The target is a type III secretion protein from Yersinia.

Target sequence: MNLLHKFTALLQRSESKAQRQERILTQLDSRIRQTQRSVQALDDQRKAVTGLLHSLRPQGQGLNRAMLYAVQRKQSALRRRIANIDLEKVQQLTDLKSCEEDRQKAQVQRLKLIHQSDKYKHLQMLERKVHREMAARMEETEIEEIIAWNK

Starting nanobody, numbered sequentially rather than by an antibody scheme: QVQLVESGGGLVQAGGSLRLSCAASGSISSFFRMGWYRQAPGKQRELVAVIVSGFLRIYADSVEGRSTISSDNAKNTVYLQLSSLKPEDTAVYYCNALRRSSSSSSSIINYWGQGTQVTVSS

Folding the sequences together gives this model.
């Protein structure tokens, strides 16, 4: 007889879908912050290792070949560590960009679902009015039939 | 002031199809709900299909999957395509349209057509 239960079901479904997008956004925000902190930590490590590399040089007078080779091995190890930090940072920045893109998509979808929910709320309000009018009209018809019957 | 005129009814064999038309004498874009009801002899008038806000289509369970409601704003006409017709679809089919009052969105104006007979023979 009326559509109220159908509009209520559509609204509940739309709100549930919007809640799911909200949870996805919360998870993505947390992951974005975690990835940003990892990038900062890599930048701090790179700065420290670079400082060590720049301070490392043959010390003292009368260096022998073994001392010079030892310093050169340490320099090579520090340069490899910087290269590994740079490679990991590229990975983290790629992940960050992917998460930011996913966040943008989820926010657009959440807004669409909120607008759809607003439409269903309006339709619920209108259907309640339609239902009241139909019920009142049926009551009037019942009274008219009773009056006609008693004539 | 707006008149609704149904057409396309008639006698059809079971399993057949019909297309009902409801022509409005004014713009159908002014209606927030437009659709079809039917009334079989001895039964209450029941909803068949509606278009709400010009896009949301809702069907009664009895015709779900075998009916399609559509509109053509240029022709001010709403259509109901019924397929796989059954003897229990036999009824008078009425076009219905709802409009908000121009002076208040809380008031609803209800328009009905005169009906078109659909008879499905077994």
């Amino acid at each position: 007889m009326n559509l109220l239960h159908k509009f209520t079901a559509l609204l509940q479904r739309s709100e549930s879908k919007a809640q799911r997008q909200e949870r996805i956004l919360t998870q993505l925000d947390s992951r974005i912050r975690q990835t940003q902190r990892s990038v900062q930590a890599l930048d701090d490590q790179r700065k420290a290792v670079t400082g060590l590399l720049h301070s490392l040089r043959p010390q003292g007078q009368g260096l022998n070949r073994a001392m010079l080779y030892a310093v050169q091995r340490k320099q090579s190890a520090l340069r490899r560590r910087i290269a590994n930090i740079d490679l990991e940072k590229v990975q983290q920045l790629t992940d960050l960009k992917s998460c930011e893109e996913d966040r943008q998509k989820a926010q657009v979808q959440r807004l669409k679902l909120i607008h759809q929910s607003d439409k269903y709320k309006h339709l619920q309000m209108l259907e309640r009015k339609v239902h009241r009018e139909m019920a009142a009209r049926m009551e009037e018809t019942e009274i008219e039939e009773i009056i006609a019957w008693n004539k | 002031q707006v008149q609704l005129v149904e057409s396309g009814g008639g006698l059809v064999q079971a399993g057949g199809s019909l297309r009902l038309s409801c022509a409005a004498s004014g713009s159908i874009s002014s209606f927030f709900r437009m659709g079809w009801y039917r009334q079989a002899p001895g039964k209450q008038r029941e909803l068949v299909a509606v278009i709400v806000s010009g896009f949301l289509r809702i069907y009664a369970d009895s015709v779900e999957g075998r009916s399609t409601i559509s509109s053509d704003n240029a022709k001010n006409t709403v259509y109901l395509q019924l397929s796989s017709l059954k003897p229990e679809d036999t009824a008078v089919y009425y076009c219905n349209a709802l409009r908000r009052s121009s002076s208040s969105s809380s008031s609803i104006i209800n328009y009905w057509g005169q009906g078109t007979q659909v008879t499905v023979s077994s």

All structures and effects described here come from computer prediction, not from measurement.

## Mutant 1: Tyr59Glu

Tyr59 lies in the binder's CDR2. Its contacts are unknown, because the starting design cannot be placed reliably on the target. The replacement leaves predicted binding about the same. Glu59 only grazes target Lys6, apparently too lightly for the opposite charges to help, and the starting design remains the current lead.

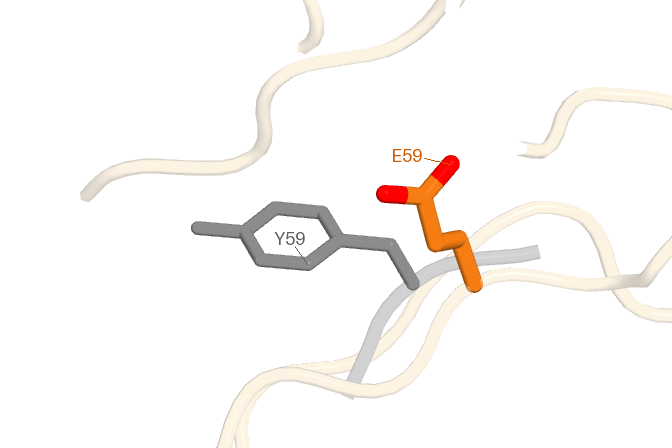
Tyr59Glu, with no target residue near enough to draw; close-ups show old side chains in gray, new ones in orange and target residues in blue. The close-ups each come from a single predicted structure, whose polar contacts are dashed; only those that persist from model to model count as bonds in the text.

## Mutant 2: Leu98Glu and Ser105Gly

These CDR3 replacements, at positions with no established contacts, exchange a hydrophobic side chain for an acid and remove a small polar one. The mutant ranks lower and is dropped. Its placement is also uncertain, so contacts cannot explain the decline.

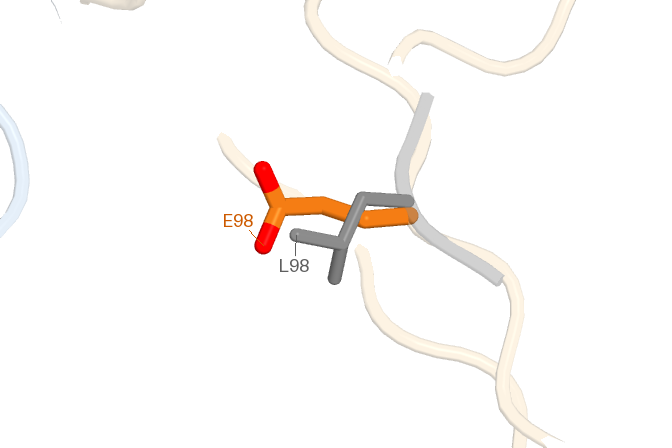
Leu98Glu, with the old binder laid onto the new pose and no target residue near enough to draw.

## Mutant 3: Ile58Tyr

A larger, aromatic side chain replaces Ile58 in CDR2, whose partners are still unknown. The ranking hardly moves. No dependable binding arrangement emerges, and the current lead stays.

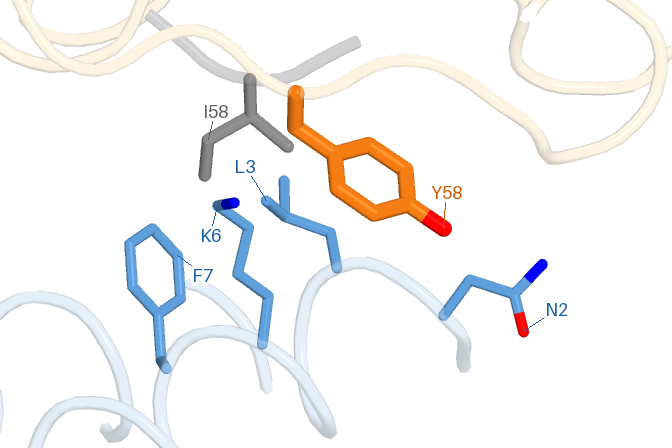
Ile58Tyr beside target Asn2, Leu3, Lys6 and Phe7.

## Mutant 4: Arg33Lys and Val50Ser

Arg33Lys keeps a positive charge in CDR1, while Val50Ser makes a CDR2 position smaller and polar. Neither original residue has known contacts. Together they are predicted to diminish binding and are discarded. With docking still unresolved, neither can be singled out.

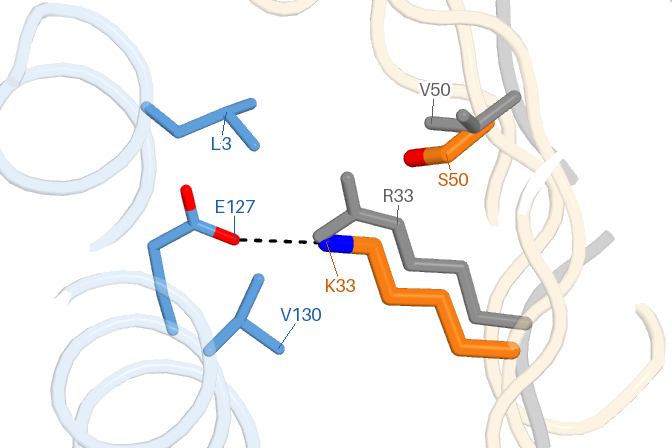
Arg33Lys and Val50Ser with target Leu3, Glu127 and Val130.

## Mutant 5: Phe32Ile and Ile58Tyr

Ile58Tyr returns alongside a replacement that removes the aromatic ring of Phe32 in CDR1. Neither position has defined partners yet. This mutant is expected to be a weaker binder and is set aside. It has no reliable pose, but since Ile58Tyr alone is neutral, suspicion falls on Phe32Ile.

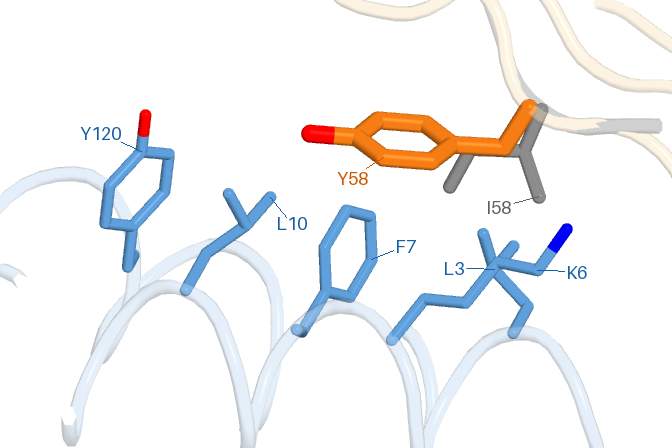
Ile58Tyr with target Leu3, Lys6, Phe7, Leu10 and Tyr120.

## Mutant 6: Ile58Val

Here the binder's Ile58, still without assigned contacts, is shortened by one carbon. Predicted binding is essentially unchanged, and the current lead stands. Placement remains uncertain; in this background, neither a larger nor a smaller residue at 58 makes much difference.

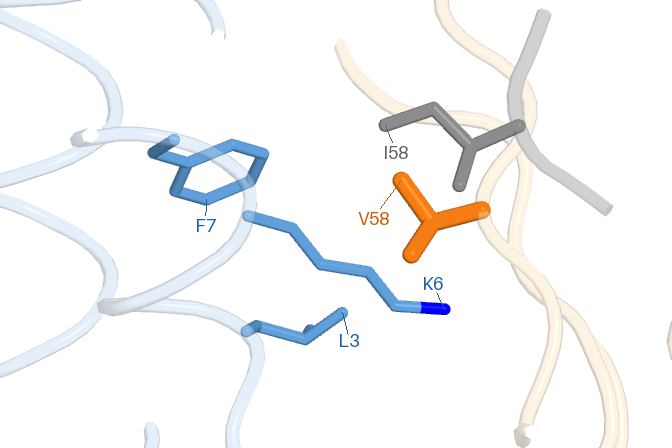
Ile58Val near target Leu3, Lys6 and Phe7.

## Mutant 7: Leu56Arg

A long, positively charged side chain replaces hydrophobic Leu56 in CDR2, another residue without known partners. The mutant ranks lower and is not kept. The position may prefer a nonpolar group, although there is no trustworthy complex to show why.

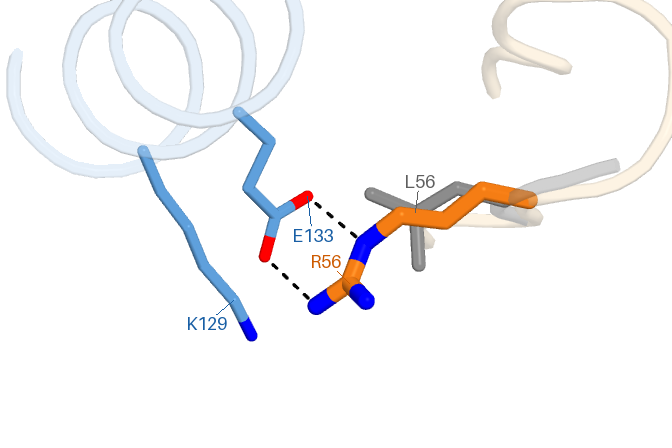
Leu56Arg near target Lys129 and Glu133, with the old binder laid onto the new pose.

## Mutant 8: Phe32Val and Ile58Tyr

Ile58Tyr is now paired with a small, branched residue in place of the binder's Phe32, again with no known contacts to go on. The combination is predicted to diminish binding and is rejected. Docking stays ambiguous, but the parallel with mutant 5 suggests that the ring at 32 matters.

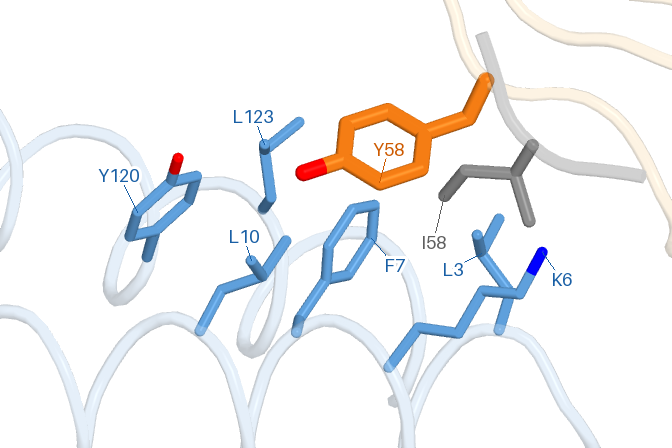
Ile58Tyr among target Leu3, Lys6, Phe7, Leu10, Tyr120 and Leu123.

## Mutant 9: Phe32Tyr

This replacement adds a hydroxyl to the ring of the binder's Phe32, whose contacts remain undefined. It is predicted to boost binding, and the mutant becomes the current lead. A credible complex now appears, with Tyr32 packing against target Leu126 and hydrogen bonding to target Glu127. Tyrosine probably suits this mixed surface by offering both a nonpolar face and a hydrogen bond donor.

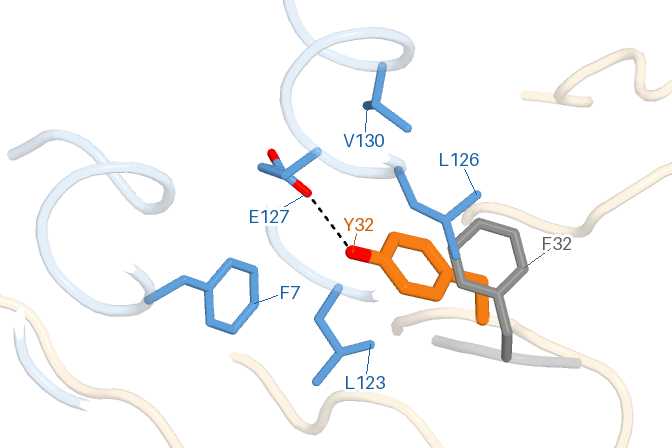
Phe32Tyr with target Phe7, Leu123, Leu126, Glu127 and Val130.

## Mutant 10: Ser107His and Ile108Tyr

In CDR3 of the current lead, Ser107 has no consistent target contact, while Ile108 rests against target Val130 and Glu133. With both enlarged, the mutant ranks about level and is not adopted. His107 merely brushes target Glu133, and Tyr108 makes only glancing contact with target Val130, Glu133 and Arg137. The extra bulk seems to find no snug fit.

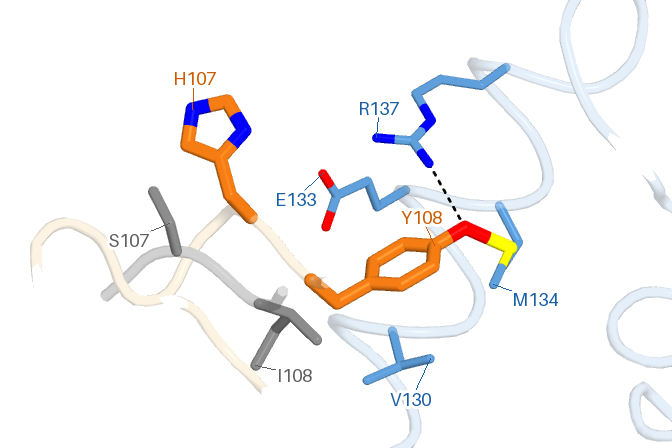
Ser107His and Ile108Tyr beside target Val130, Glu133, Met134 and Arg137.

## Mutant 11: Arg33Ser and Tyr59Asp

The binder's Arg33 packs against target Leu3 and forms a salt bridge with target Glu127. Its Tyr59 makes a backbone hydrogen bond to target Lys6. The double mutant is expected to be a far weaker binder and is abandoned. It no longer docks convincingly. Serine cannot supply the salt bridge, which is a plausible cause, but Tyr59Asp may also contribute.

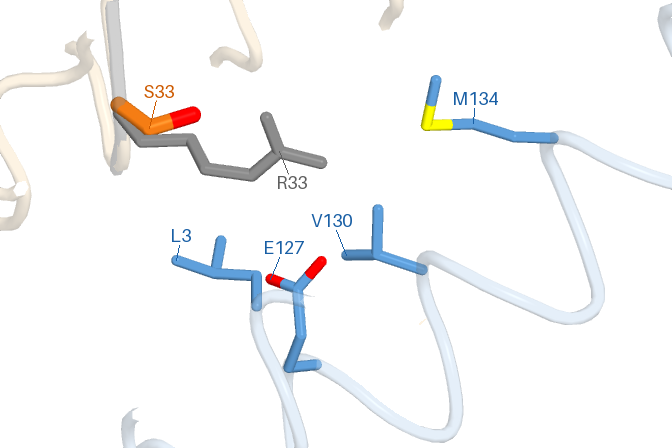
Arg33Ser with target Leu3, Glu127, Val130 and Met134, the mutant laid onto the earlier design's pose.

## Mutant 12: Arg100Tyr

Arg100 in CDR3 has only a fleeting contact with target Leu126. With tyrosine here, the mutant ranks higher and takes over as the current lead. Tyr100 lies against target Leu126, Lys129 and Val130 and hydrogen bonds to the Leu126 backbone. The binder's Tyr32 and Ile108 also gain packing, on target Val130 and Met134 respectively. A neutral ring likely covers this stretch of helix better than arginine, without bringing a positive charge near target Lys129.

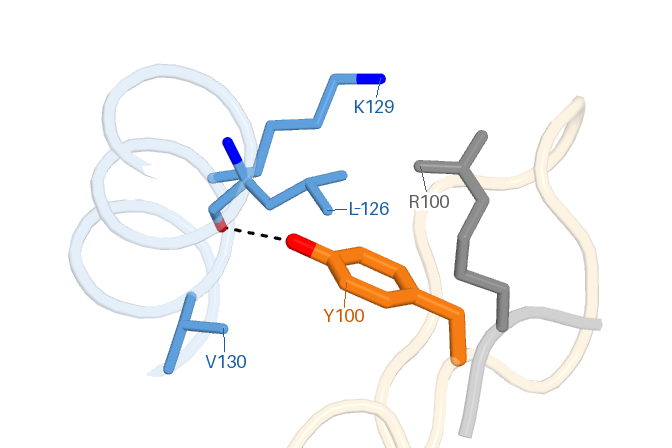
Arg100Tyr with target Leu126, Lys129 and Val130.

## Mutant 13: Val52Ala and Leu56Glu

In CDR2, Val52 packs against target Phe7 and Leu123, and Leu56 against target Phe7, Leu10 and Tyr120. Replacing both is predicted to diminish binding sharply, so the current lead is retained. The complex loses its well-defined arrangement. Alanine probably leaves a gap, while glutamate brings charge to a hydrophobic patch. Their effects cannot be separated, though the decline with Leu56Arg also fits a dislike of charge at 56.

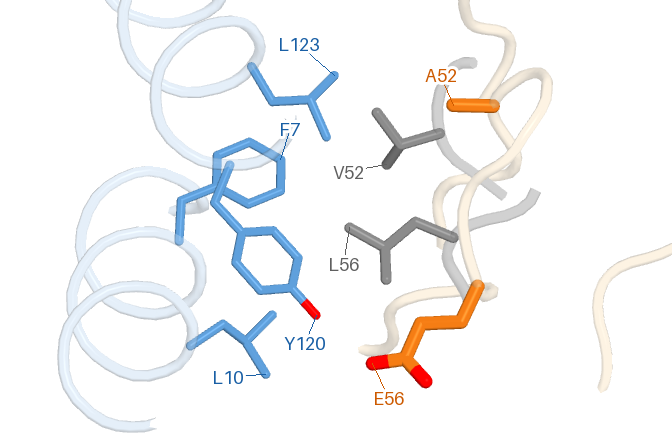
Val52Ala and Leu56Glu with target Phe7, Leu10, Tyr120 and Leu123.

## Mutant 14: Ile108Val

The binder's Ile108 now packs against target Val130, Glu133 and Met134, and its backbone hydrogen bonds to target Arg137. Shortening it has little effect on predicted binding, and the replacement is not carried forward. Val108 keeps all these contacts except Met134, while the binder's Tyr32 gains a hydrogen bond to the backbone of target Leu123. Together with mutant 10, this suggests that position 108 tolerates a range of sizes.

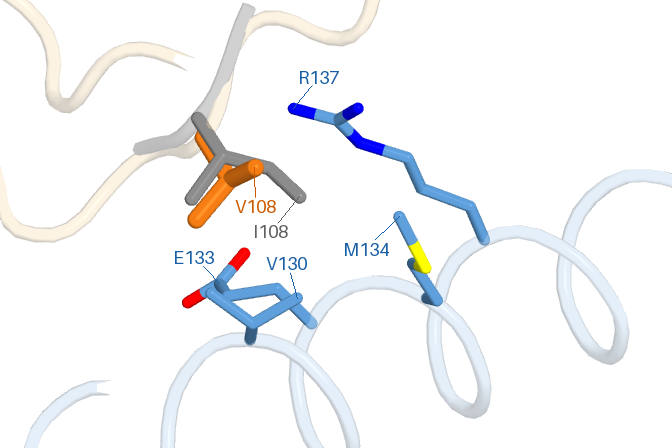
Ile108Val beside target Val130, Glu133, Met134 and Arg137.

## Mutant 15: Val50Pro and Phe55Trp

Within CDR2, Val50 sits against target Leu3, and Phe55 scarcely reaches target Lys119. The double mutant is expected to be a stronger binder and becomes the current lead. Pro50 packs on target Met1 as well as Leu3, Trp55 lies against target Lys119 and Tyr120, and the binder's Ile58 gains contact with target Met1. The larger indole probably improves reach, and proline may steady the local backbone, but the credit belongs to the pair.

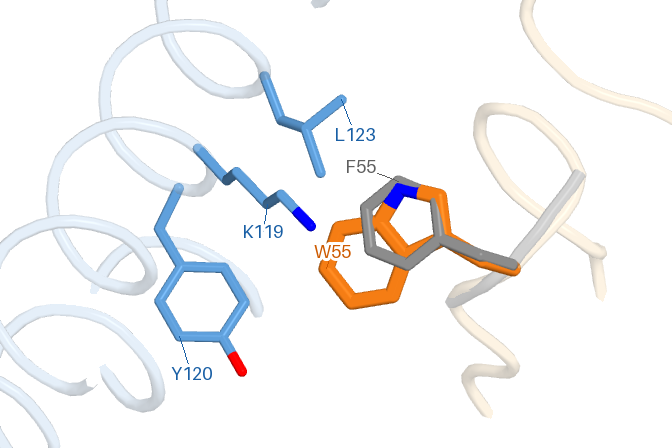
Phe55Trp with target Lys119, Tyr120 and Leu123.

## Mutant 16: Tyr32Met

The binder's Tyr32 packs against target Leu126, Glu127 and Val130, and hydrogen bonds to both the side chain and backbone of Glu127. With methionine in its place, the mutant ranks far lower and is discarded. Met32 retains only the Val130 contact, and the binder's Tyr100 loses its hydrogen bond to target Leu126. Hydrophobicity alone seems insufficient here, in keeping with the isoleucine and valine mutants.

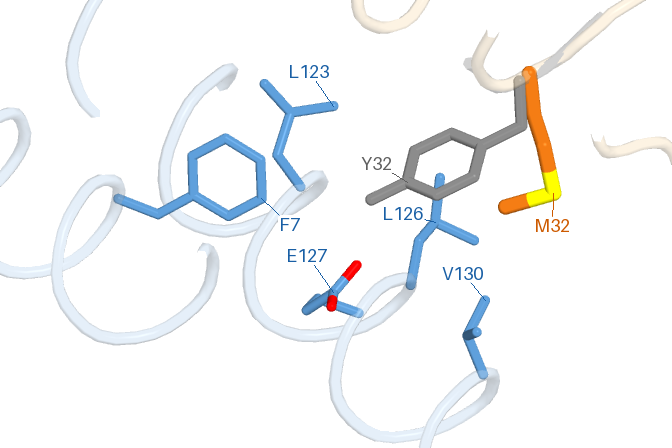
Tyr32Met with target Phe7, Leu123, Leu126, Glu127 and Val130.

## What the target wants

The best design is mutant 15, carrying Phe32Tyr, Val50Pro, Phe55Trp and Arg100Tyr. It ranks far above the starting nanobody, and its interface is predicted with moderate confidence.

Final sequence: QVQLVESGGGLVQAGGSLRLSCAASGSISSFYRMGWYRQAPGKQRELVAPIVSGWLRIYADSVEGRSTISSDNAKNTVYLQLSSLKPEDTAVYYCNALRYSSSSSSSIINYWGQGTQVTVSS

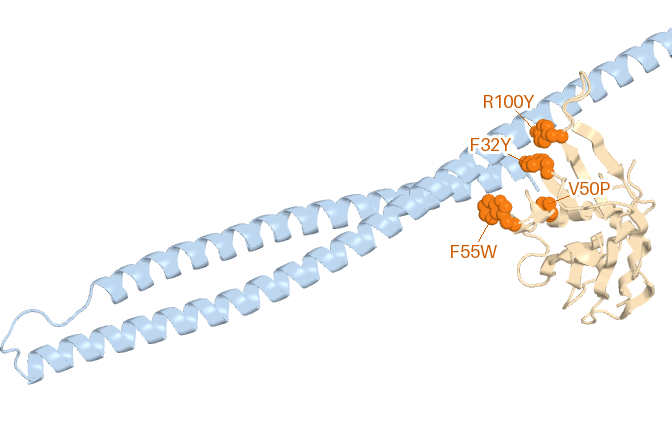
The final complex, with the target in pale blue, the binder in pale orange and side chains that differ from the start as orange spheres.

The predictions favor tyrosines at binder positions 32 and 100, each combining packing with hydrogen bonding along the target helix from Leu126 to Val130. Both are supported by single replacements. Beside them, the binder's Arg33 pairs with target Glu127, and its Leu98 and more tolerant Ile108 help cover target Val130.

In CDR2, the models favor nonpolar side chains. Val52, Leu56 and Ile58 surround target Phe7, Trp55 reaches target Lys119 and Tyr120, and Pro50 joins framework Leu47 against target Met1 and Leu3. Target Lys6 is held by a salt bridge from framework Asp61 and a backbone hydrogen bond from the binder's Tyr59.

The predictions argue against aliphatic residues at binder position 32 and charge at 56. More tentatively, since these replacements come only in pairs, they discourage shrinking Val52, making positions 50 or 98 polar, and giving up Arg33.